Sequence variants of an antibody Fv against zebrafish thioredoxin domain-containing protein 17

The target is thioredoxin domain-containing protein 17 from Danio rerio.

Target sequence: MSKYEEVAVHGYEEFCKAVSDRKGKEIFAYFSGDKDEHGKSWCPDCVKAEPVVRAELPHLPEGTVFIYCQVGDRPYWKDSNNDFKKTLKLTGVPTLLRYGTPQKLVEEECFKADLVRMMFTED

Starting Fv, with VH and VL each numbered sequentially: VH: QVQLVQSGAEVKKPGASVKVSCKASGYTFTDYAMHWVRQAPGQGLEWMGYILPILDKTNYHQNFKDRVTMTRDTSISTAYMELSRLRSDDTAVYYCARNRRASVSDQVLDPWGQGTTVTVSS VL: DIVMSQSPSSLSASVGDRVTITCKSSQSLSNILMYENVLAWYQQKPGKSPKLLIYWADKLESGVPDRFSGSGSGTDFTLTISSLQPEDFATYYCQQTFFPPTFGQGTKLEIK

A model of the two together, with the target as the first chain:
């Protein structure tokens, strides 16, 4: 089983700090709409994607960091000027990306186990 | 080795449609986007759109979205591009080109098919 | 769409010359994810399909001779051929790889 560090963060500031604290590490980040009190994201695609992404985490290279980021509630996300859209240029949730590269999977791409695995192992 | 082999040259009249095929081999066809790029005689390269076969997800350049349809048949690892309502300025070589990385991650194109010449003349 | 402008449109050079082709984008190709290298270079010989030379602005594709190199960031990018060979006469295209991808208009390199 691959040994990787998982970090759970809420919102843009916590995401940036988590990245800053891990300078020089390989970072994969998963961005999801916030979960309610029952643990269900307001984002239907995020609900569908999360079990697929989690099933593929053992394929992460040794020493990798996985950041699980809840981006905010639905009104925040729908604001086209939110920090994730403005600064990180995210276009949708869920997004799974390799930080520091153009490699990413957006929305329904995140429910394809083969694509998630290739994200973690390709290159 | 990865190969993209396209269908043969076509001659069409204005108003007709053309459907170009691109047969892929040497890789898992469904995991990589297939792009279509055209080149008019003496001109540069013009991106038309892509299809991601695992999702049957397409994305077309605005200039073509009303006339182009991109499809695939995963059982024979083949992508198709159909352009309708042809006009003389659609005369070009049409290329399929694979996304270098899985999905549409970096949109770098490698490899390219050999090209299909489509001539539209009255 | 991001407009890609190449310079020069054409040039002639002798075998052994150092050749430089530039590509300028209408917007910065950098972003805060710390990847700034969303540019590729392609070589196209007459009657042939394009061939990838350089990806991510400065990464040499496998099998491409090391006389080819790419550099630049932001809006200004350069393809360099350090010692021109007879087989290098071709048209060269830059391409930005954000969505939608767009190409420069091409630079035709003629060998004397």
């Amino acid at each position: 089983m691959s040994k990787y560090e998982e970090v759970a963060v809420h919102g843009y500031e916590e995401f940036c700090k988590a990245v800053s604290d891990r300078k020089g590490k390989e970072i994969f980040a998963y961005f999801s709409g916030d979960k309610d009190e029952h643990g269900k994201s307001w984002c239907p695609d995020c609900v569908k994607a999360e079990p697929v992404v989690r099933a593929e985490l053992p394929h992460l290279p040794e020493g990798t960091v996985f950041i699980y980021c809840q981006v905010g509630d639905r009104p925040y996300w729908k604001d086209s000027n939110n920090d994730f859209k403005k600064t990180l240029k995210l276009t949708g949730v869920p997004t799974l990306l390799r930080y520091g590269t153009p490699q990413k999977l957006v929305e329904e791409e995140c429910f394809k186990a083969d694509l998630v695995r290739m994200m973690f192992t390709e290159d | 080795q990865v190969q993209l082999v396209q269908s043969g040259a076509e001659v069409k009249k204005p108003g007709a449609s053309v459907k170009v095929s691109c047969k892929a081999s040497g890789y898992t066809f469904t995991d990589y986007a297939m792009h279509w790029v055209r080149q008019a005689p003496g001109q540069g390269l013009e991106w038309m759109g892509y299809i991601l076969p695992i999702l049957d997800k397409t994305n077309y350049h605005q200039n073509f979205k009303d006339r182009v349809t991109m499809t695939r048949d995963t059982s024979i690892s083949t992508a198709y591009m159909e352009l309708s309502r042809l006009r003389s300025d659609d005369t070009a070589v049409y290329y399929c080109a694979r996304n270098r990385r899985a999905s549409v991650s970096d949109q770098v194109l490698d490899p390219w098919g050999q090209g299909t010449t489509v001539t539209v003349s009255s | 769409d991001i407009v890609m402008s190449q310079s020069p449109s054409s040039l002639s050079a002798s075998v052994g010359d150092r050749v430089t082709i530039t590509c300028k984008s209408s917007q910065s190709l950098s972003n805060i994810l710390m990847y700034e290298n969303v540019l590729a270079w392609y070589q196209q010989k007459p009657g042939k399909s394009p061939k990838l030379l350089i990806y991510w602005a400065d990464k040499l594709e496998s099998g491409v001779p090391d006389r080819f190199s790419g550099s630049g960031s932001g809006t200004d990018f350069t393809l360099t051929i350090s010692s021109l060979q007879p087989e290098d006469f071709a048209t060269y295209y830059c391409q930005q790889t954000f969505f939608p991808p767009t190409f420069g208009q091409g630079t035709k390199l003629e060998i004397k």

All structures and effects on binding described here are predicted by computation, and none has been measured.

1. VH D31V with VH S103V gives a predicted gain, and both changes are carried forward. VH D31 lies near the like charge of target D114; valine removes that charge and rests against D114 as well as L115 and M118. VH V103 gives up the serine's hydrogen bond to target E109 and shifts from L115 to L105. Reduced repulsion and nonpolar packing are both plausible causes.

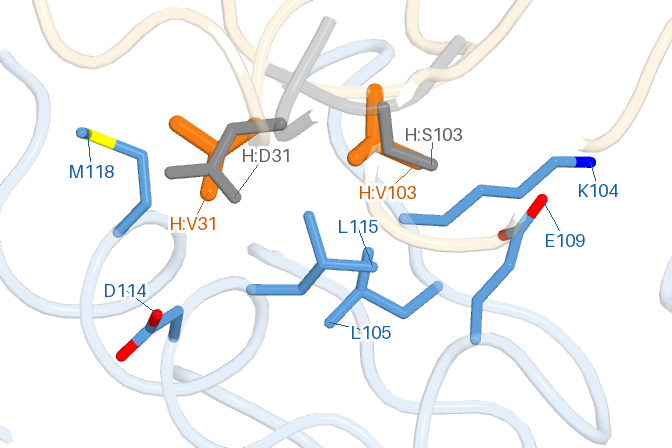
VH S103V and VH D31V, with old side chains in gray, new ones in orange, and target K104, L105, E109, D114, L115 and M118 in blue. Throughout, dashed lines are the polar contacts of just the one model drawn; some don't hold up in repeat predictions, and the text doesn't count them.

2. VH I54T with VL Y35V leaves predicted binding about level with the best design so far, and neither is kept. The threonine retains target L115 but exchanges contact with K112 for a hydrogen bond to D114. VL V35 makes a backbone hydrogen bond to target G100, where the tyrosine has no stable contact. The new bonds bring no evident net benefit.

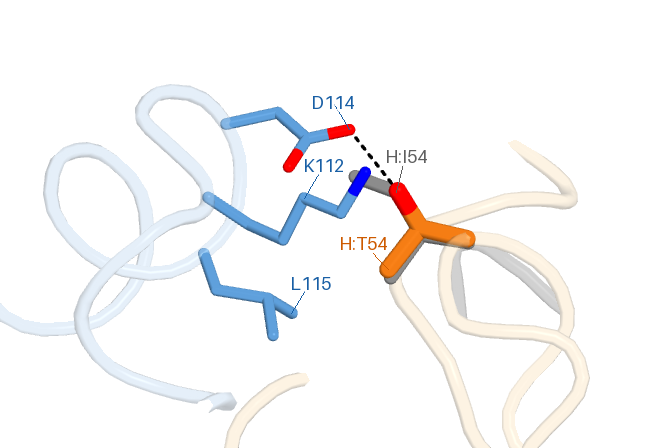
VH I54T beside target K112, D114 and L115.

3. VL M34T and VL E36K make little difference to the prediction and are set aside. VL T34 settles against target G100, T101 and P102, a loop the methionine only grazes, while VL K36 just reaches G100. Elsewhere, VH V31 and VH Y32 both lose target M118, which may offset the closer fit.

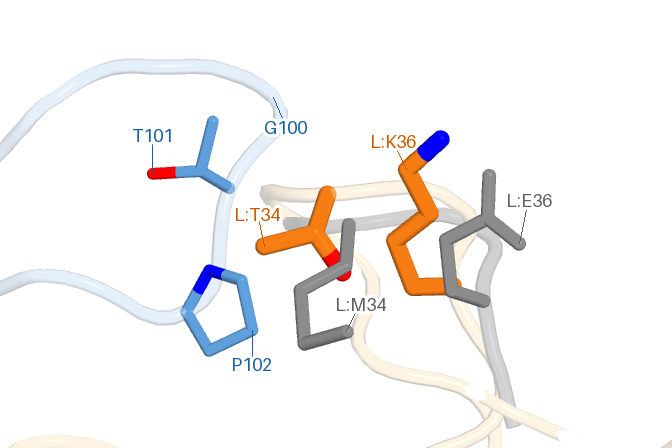
VL M34T and VL E36K near target G100, T101 and P102.

4. With VH Y32H and VL M34N, computed binding is essentially unchanged, so the best design so far stands. VH Y32 lies against target M118 and hydrogen bonds to E122, whereas histidine only brushes them. VL N34 sits closer than methionine to target G100 through P102, so one contact may be compensating for another.

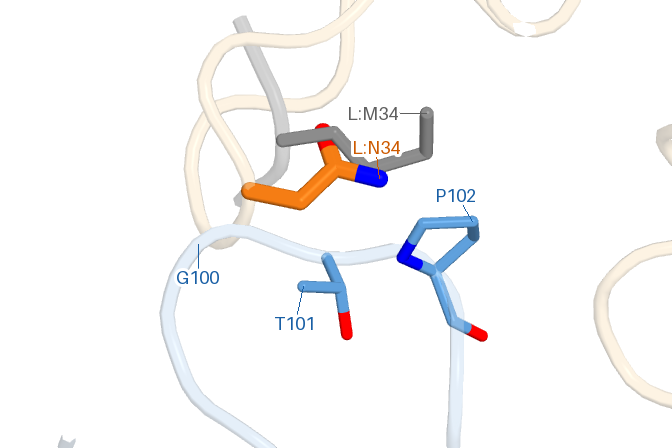
VL M34N with target G100, T101 and P102.

5. The variant with VH D106F and VL M34S probably comes out behind in the prediction and is not kept. VL S34 hydrogen bonds to the backbone of target G100, but VH F106 keeps little of the aspartate's contact with target P102. VH R101 also loses its packing against target Q103, and VH V103 leaves target L105, suggesting that CDR-H3 sits less well.

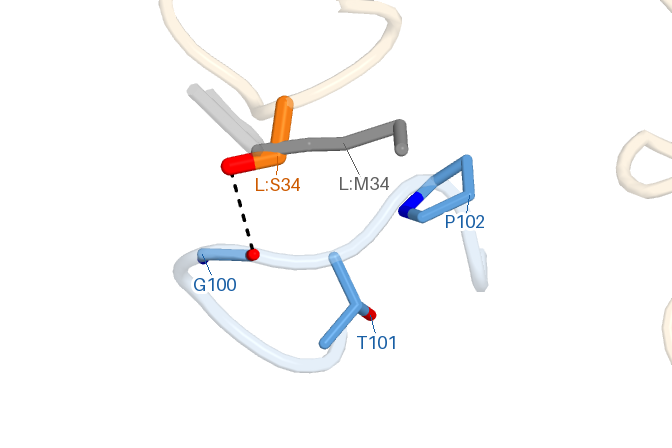
VL M34S with target G100, T101 and P102.

6. VH R101G with VL Y35R produces a large predicted loss and is rejected. VH R101 hydrogen bonds to target Q103 and the D123 backbone and lies against E122, although it is near the like charge of target R98. Glycine retains only a glancing contact with E122. VL R35 adds a backbone hydrogen bond to target G100, while VH Y32 loses target M118. This pair alone cannot show which change is responsible.

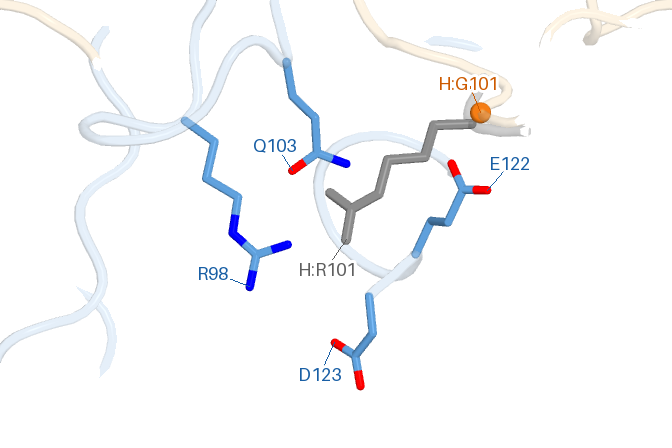
VH R101G among target R98, Q103, E122 and D123.

7. VH R101G with VH V104T comes out about even in the prediction and is not adopted. The arginine's hydrogen bonds disappear again. However, where VH V104 only skims target K104, threonine hydrogen bonds to the backbone of K104 and L105 and touches E109. Either it makes up for the missing arginine, or much of the loss in variant 6 comes from VL Y35R.

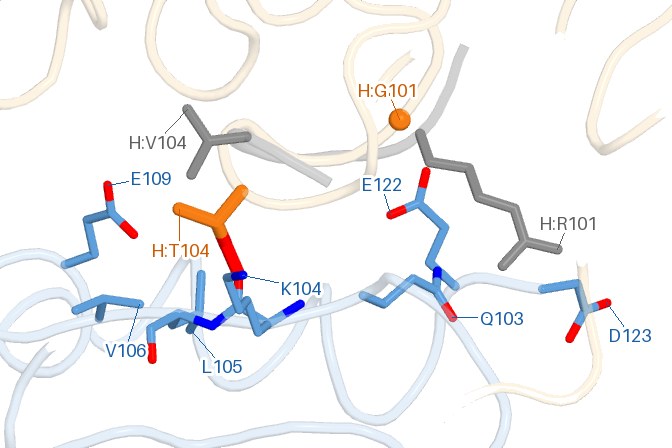
VH V104T and VH R101G with target Q103, K104, L105, V106, E109, E122 and D123.

8. For VH V104T with VL E36Q, predicted binding is stronger, making this the best design so far. The contacts explain little: VH T104 only grazes target P102, Q103 and K104, and neither residue at VL 36 has a stable partner, although VH S105 gains contact with target K104. Removing a negative charge may suit a site rich in acidic residues, but neither change is tested alone.

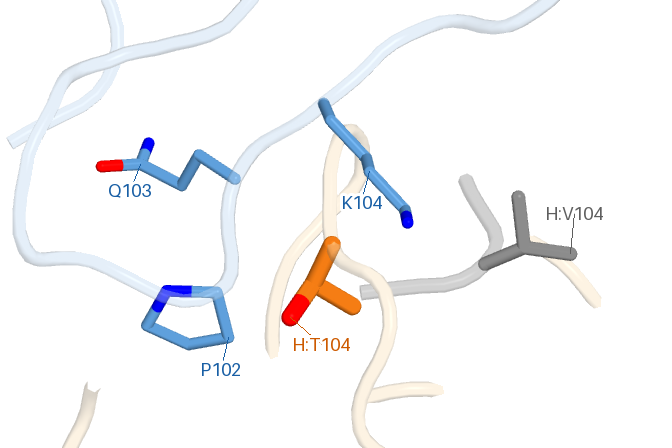
VH V104T near target P102, Q103 and K104, with the previous binder superimposed on the new pose.

9. VH V31Y and VH T104L send computed binding sharply down and are discarded. VH Y31 gains a hydrogen bond to target D114 but loses L115. VH L104 meets target Q103, L105 and M119 and forms a backbone hydrogen bond with K104. Meanwhile, VH I54 leaves target L115 and VH A102 loses its backbone bond to target E122. The larger side chains may win their contacts by displacing neighbors.

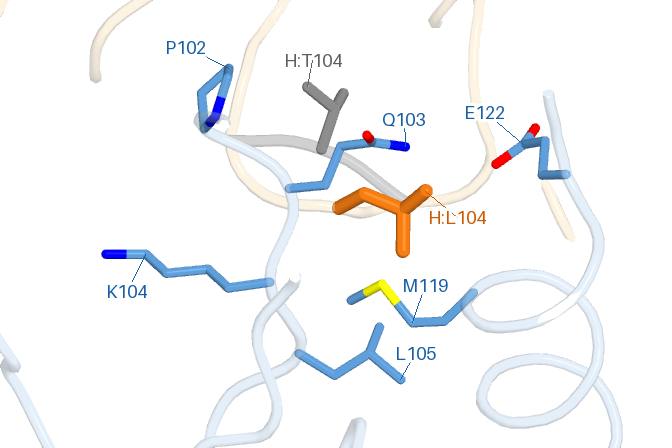
VH T104L with target P102, Q103, K104, L105, M119 and E122.

10. VL Y35L with VL F99P comes out ahead in the prediction, and both changes are carried forward. VL Y35 rests on target T101 and P102, whereas leucine makes a backbone hydrogen bond to G100. VL 99 has no stable target contact before or after, so any effect there is presumably indirect. New hydrogen bonds from VH Y32 to target E122 and from VH S105 to the target K104 backbone suggest a wider adjustment in fit.

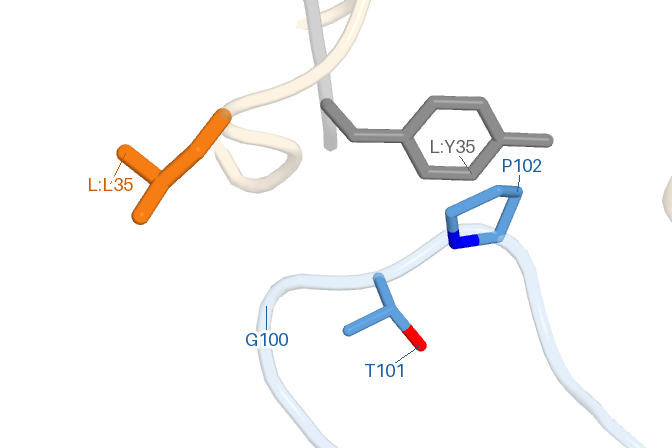
VL Y35L beside target G100, T101 and P102.

11. Together, VH A102S and VL Q36N are expected to hurt binding, and they are dropped. Serine preserves the alanine's contact with target M118 and its backbone bond to E122. The shorter VL N36 no longer reaches target T101, and VH Y32 loses its hydrogen bond to target E122. Either loss could contribute.

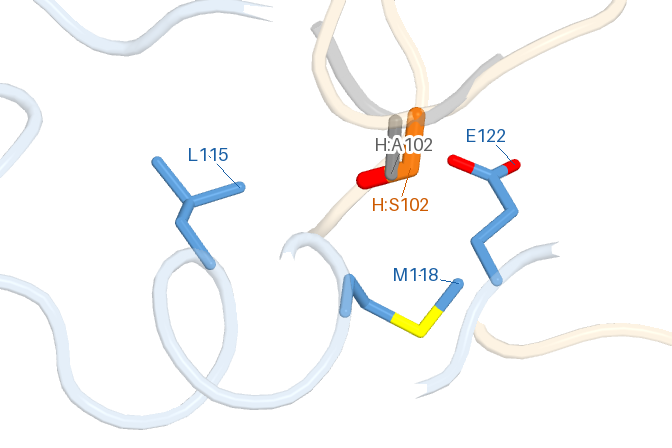
VH A102S with target L115, M118 and E122.

12. With VH V31M and VH S105L, predicted binding is much weaker, and the best design so far stands. Methionine touches target D114, L115 and M118, as valine does. VH S105 hydrogen bonds to the backbone of both target P102 and K104, but leucine keeps only the bond to P102. VH Y32 also loses target M118 and E122, consistent with crowding by one or both larger residues.

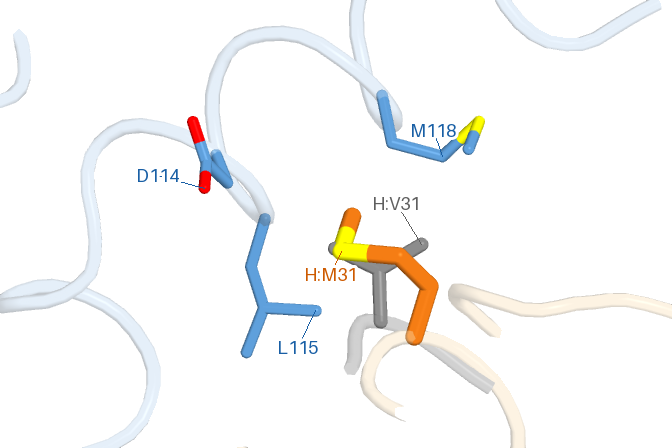
VH V31M against target D114, L115 and M118.

13. VH Y32K with VH L55W falls far behind in the prediction and is rejected. Lysine forms a salt bridge with target E122 but lacks the tyrosine's packing against M118. Tryptophan keeps target E109 and K112 while exchanging E108 for L115. VH V31 comes away from target D114, L115 and M118, so the new salt bridge appears not to repay the packing lost along this helix.

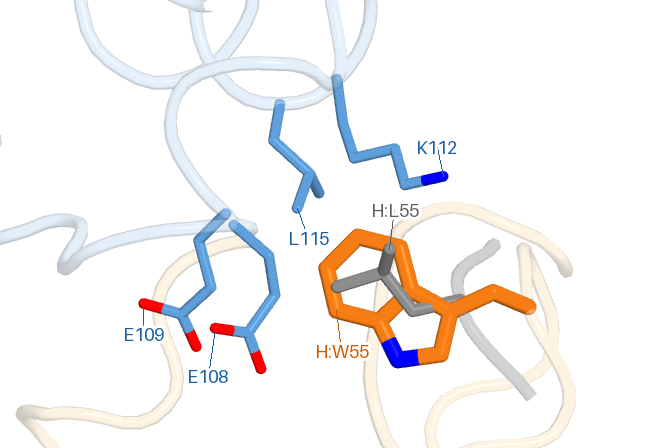
VH L55W with target E108, E109, K112 and L115.

14. VH I54H and VH D106Y bring a large predicted loss, and neither is kept. Histidine hydrogen bonds to target D114 and gives up the isoleucine's contact with L115. Tyrosine stays on target P102, as aspartate does, while VH V31 loses target M118. Reduced nonpolar packing may matter, and variant 5 also hints that VH 106 accommodates aromatic rings poorly.

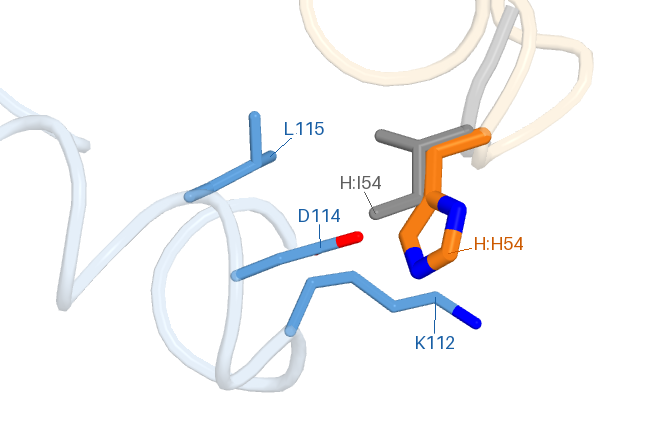
VH I54H beside target K112, D114 and L115.

15. VH V103T with VL L33F is roughly neutral in the prediction and is not carried forward. Threonine turns the valine's contact with target Q103 into a hydrogen bond and reaches L105. Phenylalanine keeps the leucine's contact with target L88, adding T87, Y99 and a backbone bond to G100. The contacts do not explain why this broader interface yields no gain.

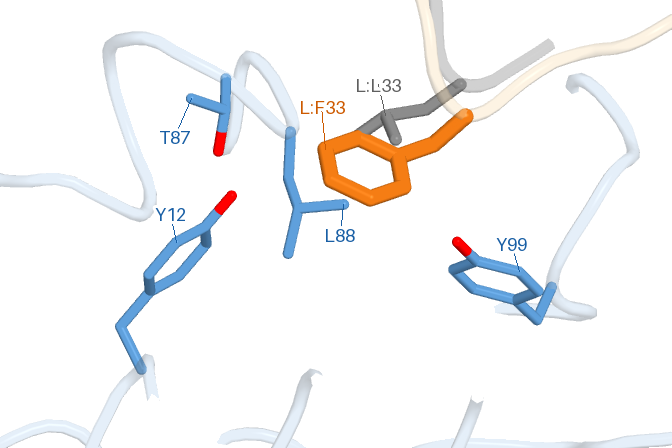
VL L33F with target Y12, T87, L88 and Y99.

16. With VH L55R and VH T104Y, computed binding goes down steeply, and both are discarded. In the best design so far, VH L55 lies against target E108, E109 and K112, and VH T104 hydrogen bonds to target E109. The variant cannot be placed reliably on the target, so its contacts are unknown, including whether arginine pairs with either glutamate.

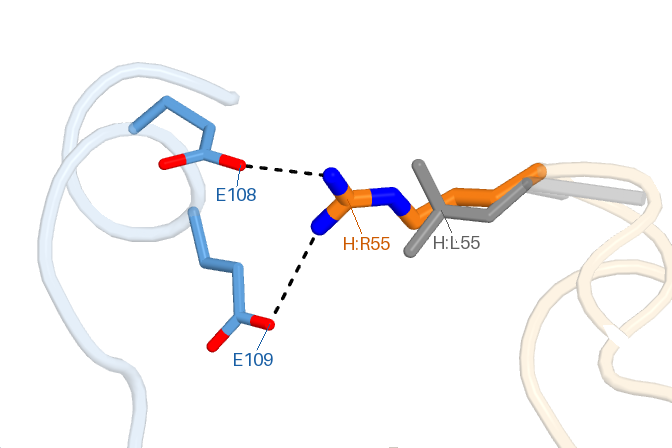
VH L55R near target E108 and E109, with the previous binder superimposed on the new pose.

17. VL M34Q and VL W56F leave predicted binding much the same and are set aside. Glutamine loses the contacts that methionine now makes with target T101 and P102, while phenylalanine covers P102 as tryptophan does. A smaller ring seems sufficient, and new contacts from VL I32 to target L88 and K89 may balance the loss.

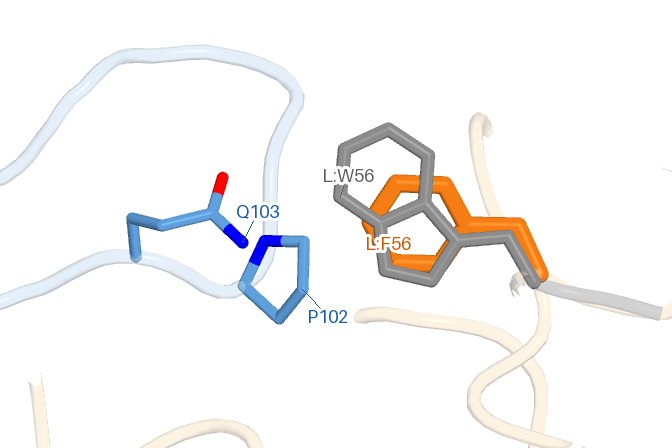
VL W56F beside target P102 and Q103.

18. The pairing of VH T104H and VL Q36S is expected to hurt binding substantially and is not kept. Histidine rests on target Q103 in place of the threonine's hydrogen bond to E109. VL S36 loses target T101 and only brushes G100, while VH V31 and VH Y32 both leave target M118. With variants 9 and 16, this suggests limited room at VH 104, although each includes a second change.

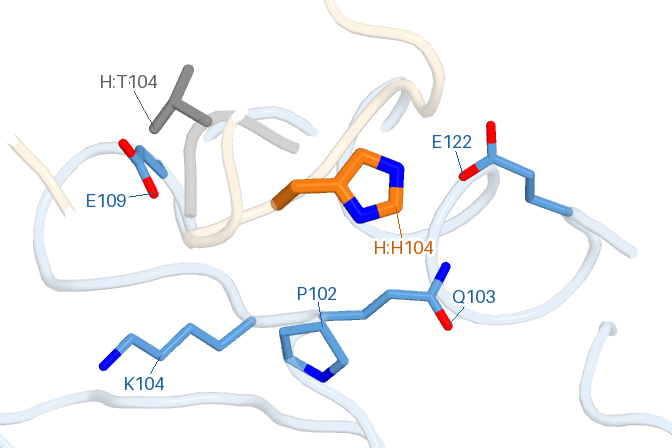
VH T104H with target P102, Q103, K104, E109 and E122.

The best design overall is variant 10, whose predicted binding is far stronger than that of the starting Fv and whose interface is modelled with confidence. It carries VH D31V, S103V and V104T, together with VL Y35L, E36Q and F99P.

Final sequence: VH: QVQLVQSGAEVKKPGASVKVSCKASGYTFTVYAMHWVRQAPGQGLEWMGYILPILDKTNYHQNFKDRVTMTRDTSISTAYMELSRLRSDDTAVYYCARNRRAVTSDQVLDPWGQGTTVTVSS VL: DIVMSQSPSSLSASVGDRVTITCKSSQSLSNILMLQNVLAWYQQKPGKSPKLLIYWADKLESGVPDRFSGSGSGTDFTLTISSLQPEDFATYYCQQTFPPPTFGQGTKLEIK

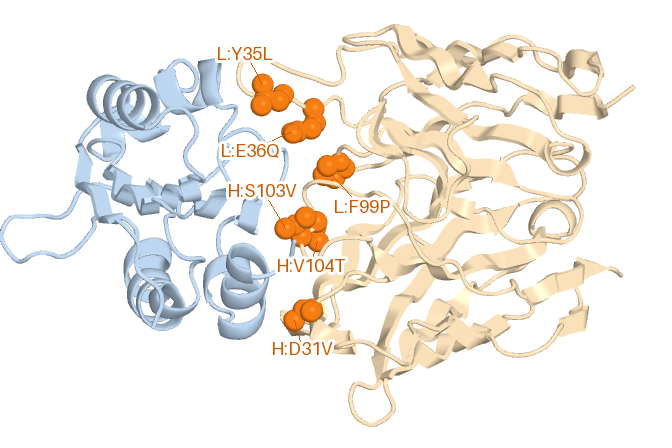
The final complex, with the target in pale blue, the binder in pale orange and side chains that differ from the start as orange spheres.

The predictions favor compact nonpolar packing on the target helix bearing D114, L115 and M118. VH V31 and VH I54 supply it, supported by VH A102 and the aromatic VH Y32, which both also hydrogen bond to target E122. Nearby, the aliphatic VH L55 lies against target E108, E109 and K112, and the positive VH K57 pairs with the two glutamates. VH R101 reaches the target's acidic C-terminus, although it appears dispensable in one combination.

Along target P102 to L105, the favored CDR-H3 has small side chains: valine or threonine at VH 103, threonine at VH 104 to reach target E109, serine at VH 105 to bond with the target backbone, and aspartate at VH 106. The target loop from G100 to P102 takes a backbone hydrogen bond from VL L35, contact from the neutral VL Q36 and an aromatic ring at VL 56. VL 33 accepts leucine or phenylalanine against target L88, and VL 34 tolerates several polar replacements.

The predictions disfavor an acidic residue at VH 31, bulkier residues at VH 31, 55 and 104 to 106, lysine at VH 32, histidine at VH 54, arginine at VL 35 and shorter side chains at VL 36. Because the changes come in pairs, each of these preferences is an inference. Across the series, an added hydrogen bond or salt bridge brings no predicted gain when packing around target L115 and M118 is lost with it.